Nanobody variants against Thioredoxin-like fold domain-containing protein

The target is Thioredoxin-like fold domain-containing protein, possibly a single domain of it: MKEAYIEVFSSPGCVGCPTVKKMLKELSEDIDGDITVEEVDITEDPTRAAEYGIMSVPAVVVNGIFKLAGVPSKQELKASIMEELEE

Starting nanobody, numbered sequentially along the chain: EVQLVESGGGVVQPGRSLRLSCAASGFTFSDNYMHWVRQAPGKGLEWIGNIRVDGSTRYNPSLKSLVTISRDDSTNTLYLQMNSLRAEDTAIYYCARIPIIPNPYQDPNEVYISWGKGTLVTVSS

Predicted complex (target, then binder):
């Protein structure tokens, strides 16, 4: 499986959210595969986050699987994405 | 400690109106977007709408004619007015808050969503 659909949950007041978004942009250029990133603003409608069990932003969902919340290392984020590409 | 406590639920006849309340404490209520969400038995979460810090509201288009959200910042209370209730409006109703200003007592890199425990509304003849 060489495709990843990534949802990054964020809000305007979230200081760490731009950092995670930047990491995802960089990783999408480095990883061999078809990477799509959608940004989801929880202040508009929180139900999408709630259905994944997300309690805080930033949070990352890959192919419908909630992988992490908070600001990870770039290596941790890459590992989370690669885990779903190899499945 | 952040607390959100919904009240005003119960059994109500079809066609009637009902006002739900959400009492908030442990945060600066006026600095937060406040939401109403519901979950019917066996269904997913349905967003009802929100009210922003400037008092403006947005609603789920399918519910817009039936609901009104308001807030009273002097009593830290969020309200949901529902009119012309139908059996399909039977659900657990939740309030939620989403801060728009970083909380200095939490990790500044994260924003946390807070939810109430819900109040059950049963629309039944």
């Amino acid at each position: 499986m060489k495709e990843a659909y990534i949802e990054v949950f964020s809000s305007p007041g979230c200081v760490g959210c731009p950092t995670v978004k930047k990491m995802l942009k960089e990783l999408s250029e480095d990883i061999d595969g078809d990477i799509t990133v959608e940004e989801v603003d929880i202040t508009e409608d929180p139900t999408r986050a709630a259905e994944y069990g997300i309690m805080s932003v930033p949070a990352v969902v890959v192919n419908g699987i909630f992988k992490l919340a908070g600001v990870p290392s770039k290596q941790e984020l890459k590992a989370s994405i690669m885990e779903e590409l190899e499945e | 400690e952040v607390q959100l406590v919904e009240s005003g639920g119960g059994v109500v006849q079809p066609g009637r109106s009902l006002r739900l309340s959400c009492a908030a404490s442990g945060f600066t209520f006026s600095d937060n977007y406040m939401h109403w969400v519901r979950q019917a038995p066996g269904k997913g979460l349905e967003w009802i709408g929100n009210i922003r810090v400037d008092g403006s509201t947005r609603y789920n288009p399918s519910l817009k004619s039936l609901v009104t959200i308001s807030r009273d910042d002097s009593t830290n209370t969020l309200y949901l007015q529902m009119n012309s209730l139908r059996a399909e409006d039977t659900a657990i109703y939740y309030c939620a808050r989403i801060p728009i200003i970083p909380n200095p007592y939490q990790d500044p890199n994260e924003v946390y969503i807070s939810w109430g425990k819900g109040t059950l509304v049963t629309v039944s003849s």

All structures and binding effects described here are computed, not measured at the bench.

The first round is E110G, in the binder's CDR3 loop, where Glu110 hydrogen-bonds to target Ser56 and rests against target Gly70. The takeaway is that predicted binding deteriorates. Glycine only grazes target Val57 and Pro58. Binder Pro102 gains contact with target Gly13 and Val15, but binder Asn109 loses its hold on target Gly16. Lost hydrogen bonds and a looser loop are likely causes.

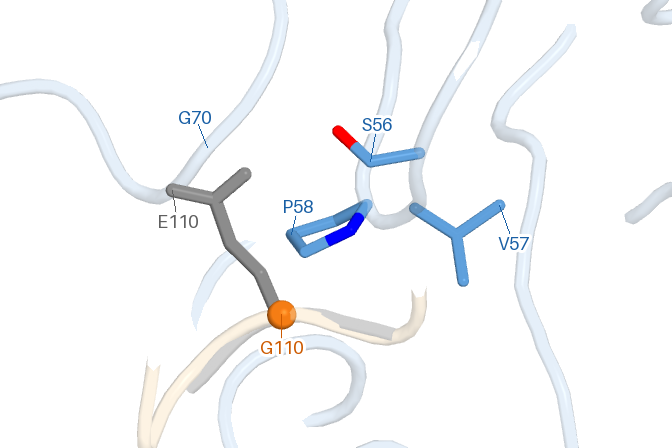
E110G, with the old side chain in gray, the new residue in orange, and target Ser56, Val57, Pro58 and Gly70 in blue. Each close-up shows one of several predicted models, with close polar atoms joined by dashes; the text counts only contacts that most of the models share.

Round two tries I98H. Binder Ile98, also in CDR3, lies against target Ile42, Thr43 and Pro46. Predicted affinity after the edit is sharply reduced. The variant cannot be placed reliably on the target, perhaps because a polar ring suits this largely nonpolar patch poorly.

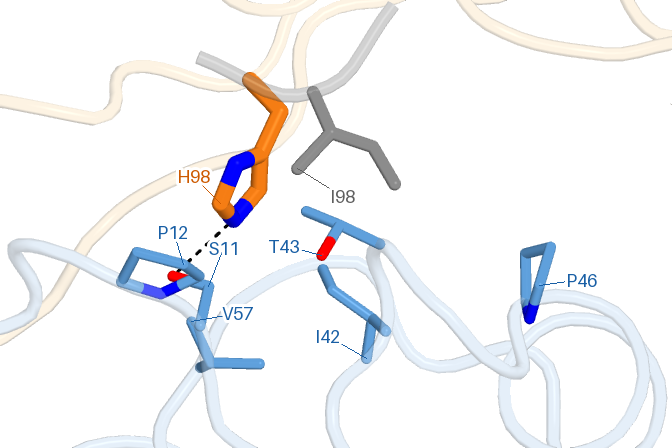
I98H, with target residues including Ile42, Thr43 and Pro46.

In round three, N50L replaces a CDR2 asparagine that hydrogen-bonds to the backbone of target Thr43. The binder is predicted to perform like the working design, so the edit is not kept. Leu50 and binder Arg58 both pack against target Glu44, which may offset the missing bond.

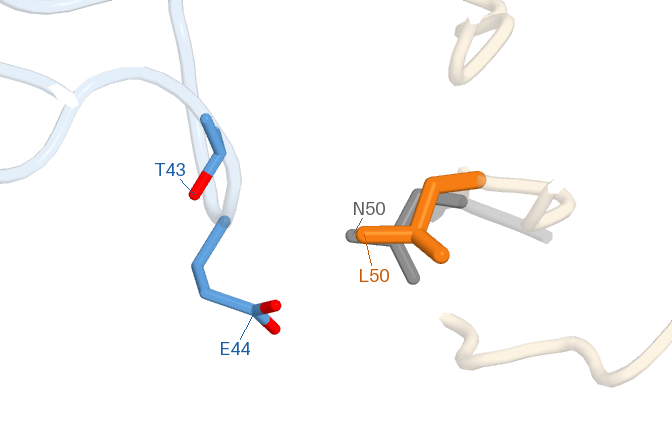
N50L beside target Thr43 and Glu44.

Round four, Y33M, changes a CDR1 tyrosine that leans on target Thr43. Predicted binding holds steady, and tyrosine stays. Methionine touches the same threonine, suggesting that this contact does not need an aromatic ring.

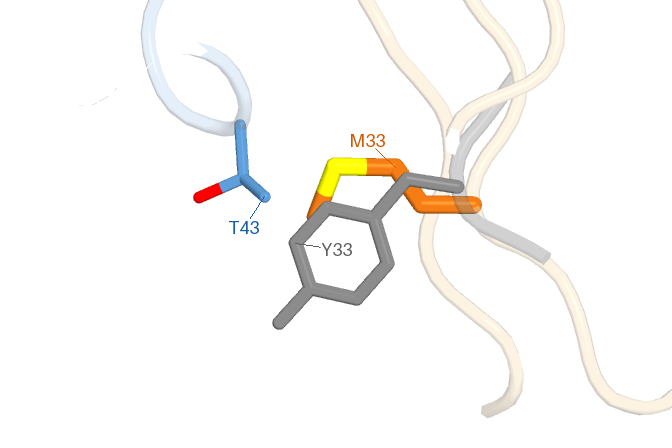
Y33M beside target Thr43.

Round five, E110W, returns to the glutamate that meets target Ser56 and Gly70. Modelled affinity is reduced. Tryptophan only brushes target Val57, Pro58 and Gly70. Binder Pro108 gains a backbone hydrogen bond with target Val15 and binder Val111 reaches target Gly13, while binder Asn109 leaves target Val71. Both glycine and tryptophan give up the bond to target Ser56, so that bond probably matters more than size.

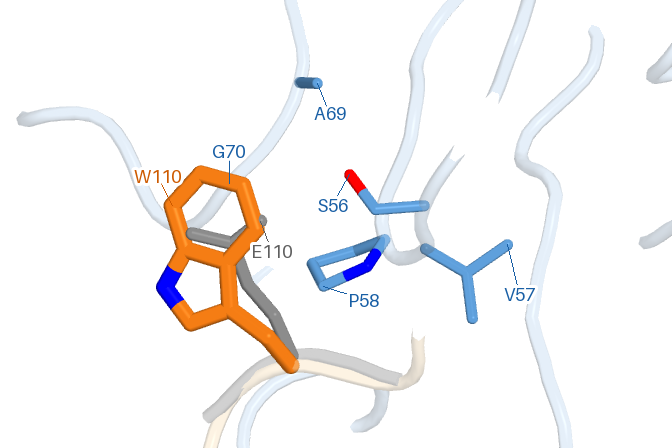
E110W, with target Ser56, Val57, Pro58, Ala69 and Gly70.

Round six tests R52K, at a CDR2 arginine that forms a salt bridge with target Glu44. The variant is expected to match the working design, which stays as it is. Lysine keeps the charge but finds no lasting partner. Binder Arg58, already paired with that glutamate, now packs against it too and may cover the loss.

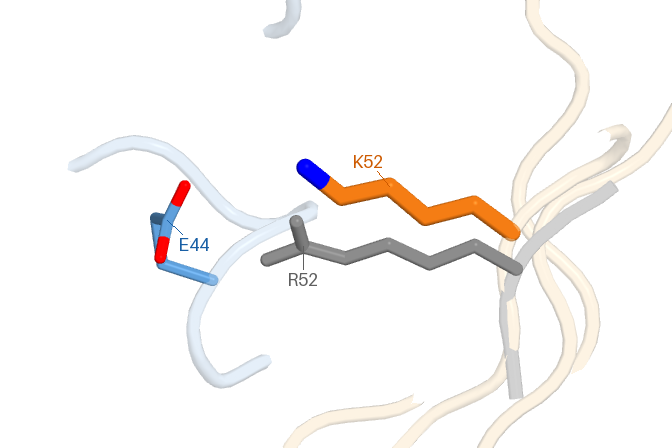
R52K beside target Glu44.

Round seven is V111K. In CDR3, Val111 sits against target Cys14 and Val57 and shares a backbone hydrogen bond with the latter. Predicted binding deteriorates severely. No dependable bound arrangement emerges, plausibly because burying a charge among these hydrophobic side chains is costly.

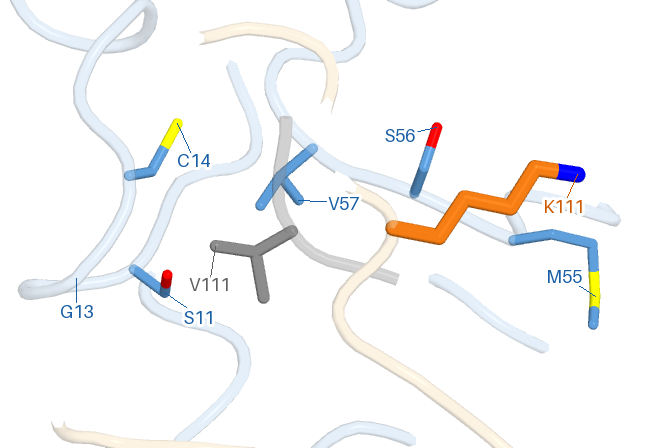
V111K laid onto the earlier design's pose, with target residues including Gly13, Cys14 and Val57.

In round eight, I113T alters a CDR3 isoleucine that touches target Ile42 and pairs backbone to backbone with target Met55. Computed affinity is reduced. Threonine keeps that pairing and adds a hydrogen bond to the same backbone, but loses target Ile42, and binder Asn109 loses target Val71. The added bond apparently cannot replace the hydrophobic packing.

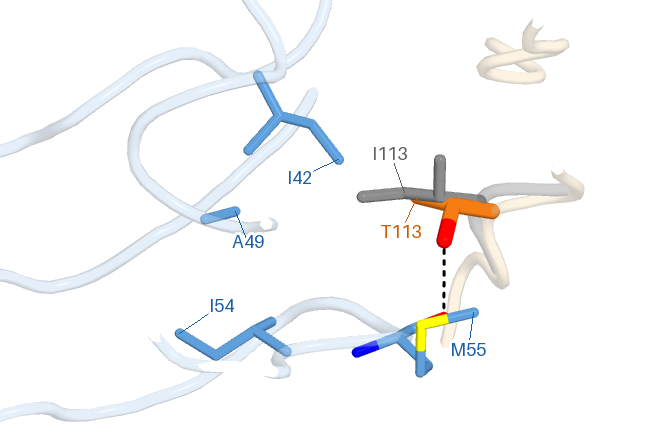
I113T, with target Ile42, Ala49, Ile54 and Met55.

Round nine, I113Y, edits the same isoleucine beside target Ile42 and Met55. The binder is predicted to fall far short of the working design. Its position on the target is uncertain, and the likely reason is that tyrosine is too bulky for the space.

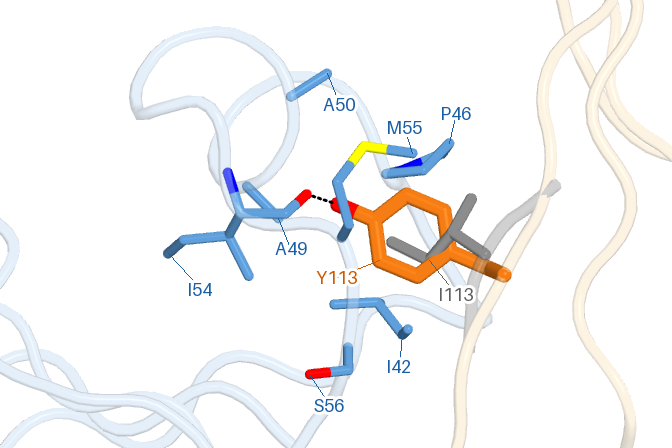
I113Y, with target residues including Ile42, Ala49, Ile54 and Met55.

Round ten makes the CDR3 edit I100V, where Ile100 only skims target Gly13. Predicted binding holds steady, and the edit is set aside. Valine makes the same faint contact, so trimming one carbon seems to change little.

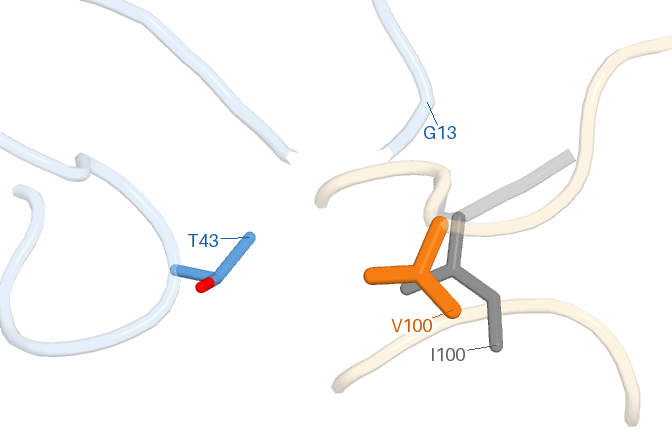
I100V, with target Gly13 and Thr43.

Round eleven tries H35W, at a CDR1 histidine nestled against target Thr43 and Pro46. Expected affinity is reduced. Tryptophan touches the same residues, so the contacts do not explain the drop, though the larger ring may crowd the site.

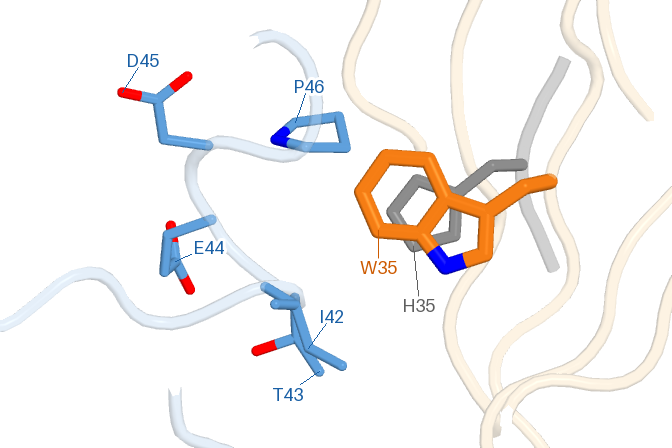
H35W, with the target stretch from Ile42 to Pro46.

Round twelve, I98Y, revisits the isoleucine on target Ile42, Thr43 and Pro46. In the prediction, the binder underperforms the working design by a wide margin. As with histidine, no trustworthy complex results, suggesting that this patch prefers an aliphatic side chain to a ring bearing polar atoms.

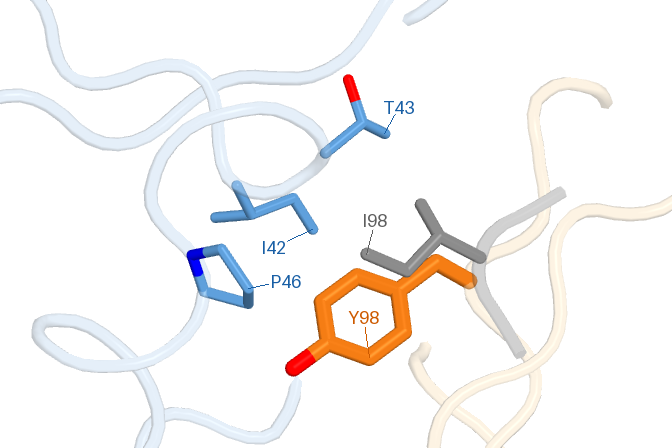
I98Y, with target Ile42, Thr43 and Pro46.

In round thirteen, P108M replaces a CDR3 proline in light contact with target Val15 and Gly16. Modelled binding holds steady, and proline is retained. Methionine is just as loosely engaged, so this side chain probably contributes little.

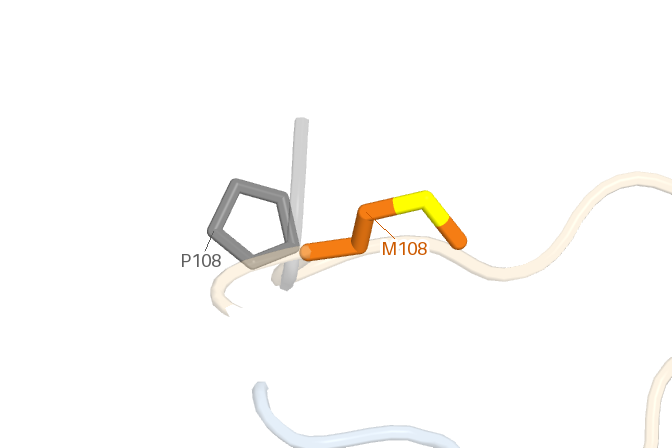
P108M, with no target residue near enough to draw.

Round fourteen is I100Y, at the isoleucine that grazes target Gly13. Predicted affinity is essentially unchanged, and the edit is not adopted. Tyrosine brushes target Pro12 as well as Gly13, apparently without useful packing on either.

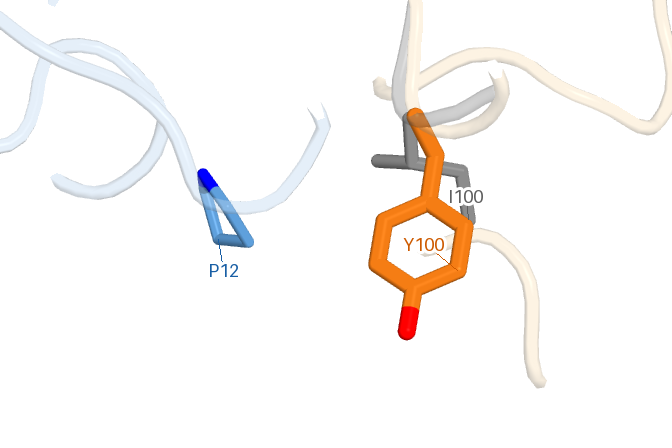
I100Y beside target Pro12.

Round fifteen tries I100A, again at the isoleucine bordering target Gly13. The binder is predicted to outperform the working design by a large margin and takes its place. Alanine still scarcely reaches that glycine, so direct contacts do not explain the gain. Since valine and tyrosine both behave like isoleucine, one possibility is that only a very small side chain lets CDR3 settle more favorably.

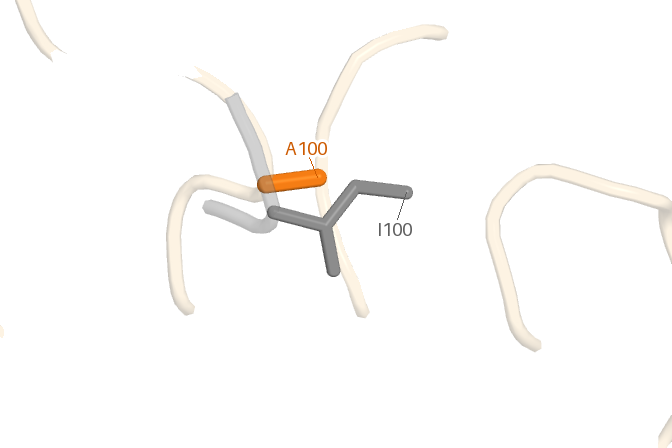
I100A, with no target residue near enough to draw.

Round sixteen adds V111I to the design carrying Ala100. Binder Val111 contacts target Cys14 and Val57. Predicted binding improves, and the edit is carried forward. Isoleucine keeps those contacts and the backbone bond to target Val57 while also reaching target Gly13, and binder Leu45 regains contact with target Ala50. Unlike lysine, it probably fills spare room while keeping the site nonpolar.

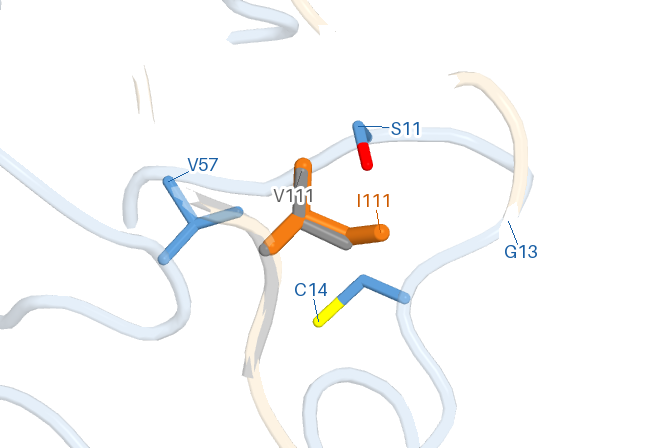
V111I, with target Ser11, Gly13, Cys14 and Val57.

Round seventeen tests P102L. In the working design, this CDR3 proline rests on target Val15. Computed affinity is greatly reduced. Leucine merely skims target Gly13, and binder Asn109 loses its backbone bond to target Gly16 and its contact with target Val71. Binder Trp47 and Arg52 pick up target Glu44 and binder Pro108 bonds to target Val15, without making up the loss. Proline's rigidity may be what holds the loop in shape.

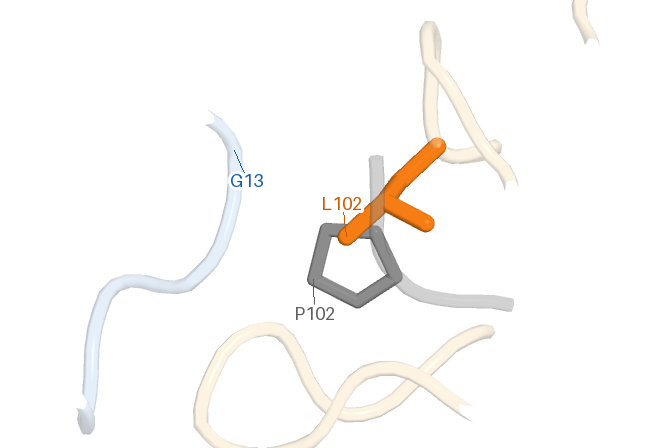
P102L beside target Gly13, with the old binder laid onto the new pose.

Round eighteen, H35R, changes the histidine against target Thr43 and Pro46. The binder is predicted to do far worse than the working design, and its placement becomes unreliable. Together with the tryptophan result, this suggests limited room here, with a buried charge perhaps adding to the cost.

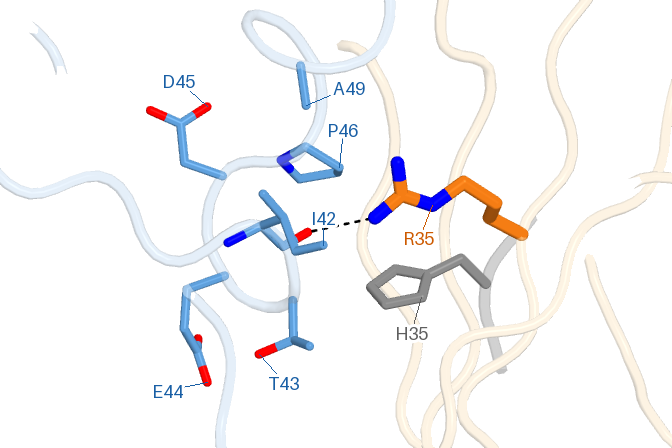
H35R, with target Ile42 through Pro46 and Ala49.

The best design overall carries I100A and V111I, and is predicted to bind far better than the start, with a confidently modelled interface: EVQLVESGGGVVQPGRSLRLSCAASGFTFSDNYMHWVRQAPGKGLEWIGNIRVDGSTRYNPSLKSLVTISRDDSTNTLYLQMNSLRAEDTAIYYCARIPAIPNPYQDPNEIYISWGKGTLVTVSS

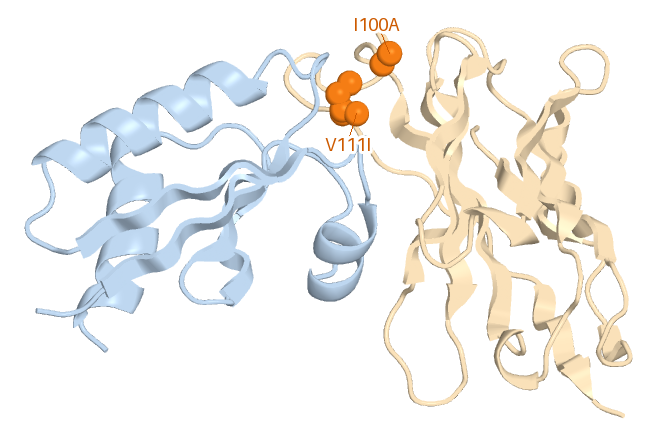
The whole final complex, with the target in pale blue, the binder in pale orange, and the side chains of binder Ala100 and Ile111 as orange spheres.

Against this target, the predictions favor a CDR3 that combines backbone pairing with aliphatic packing. Binder Asn109, Ile111 and Ile113 form backbone hydrogen bonds with target Gly16, Val57 and Met55, respectively. Isoleucine is the best residue tried at binder positions 98, 111 and 113, where it covers the nonpolar surface around target Cys14, Ile42 and Val57. The same loop does best with a small alanine at 100, a proline at 102, and a glutamate at 110 that can bond to target Ser56.

Outside CDR3, the predictions favor histidine over larger residues at binder position 35. Binder Arg58 supplies the salt bridge to target Glu44, and framework residues Val37, Leu45, Trp47 and Trp115 cover the target between Asp45 and Met55, though none of these is tested by an edit. Binder positions 33, 50, 52 and 108 each tolerate the one replacement tried. The changes to avoid in the binder are polar rings at 98, charge at 111, a smaller polar or bulky aromatic residue at 113, extra bulk at 35, and the loss of Pro102 or Glu110.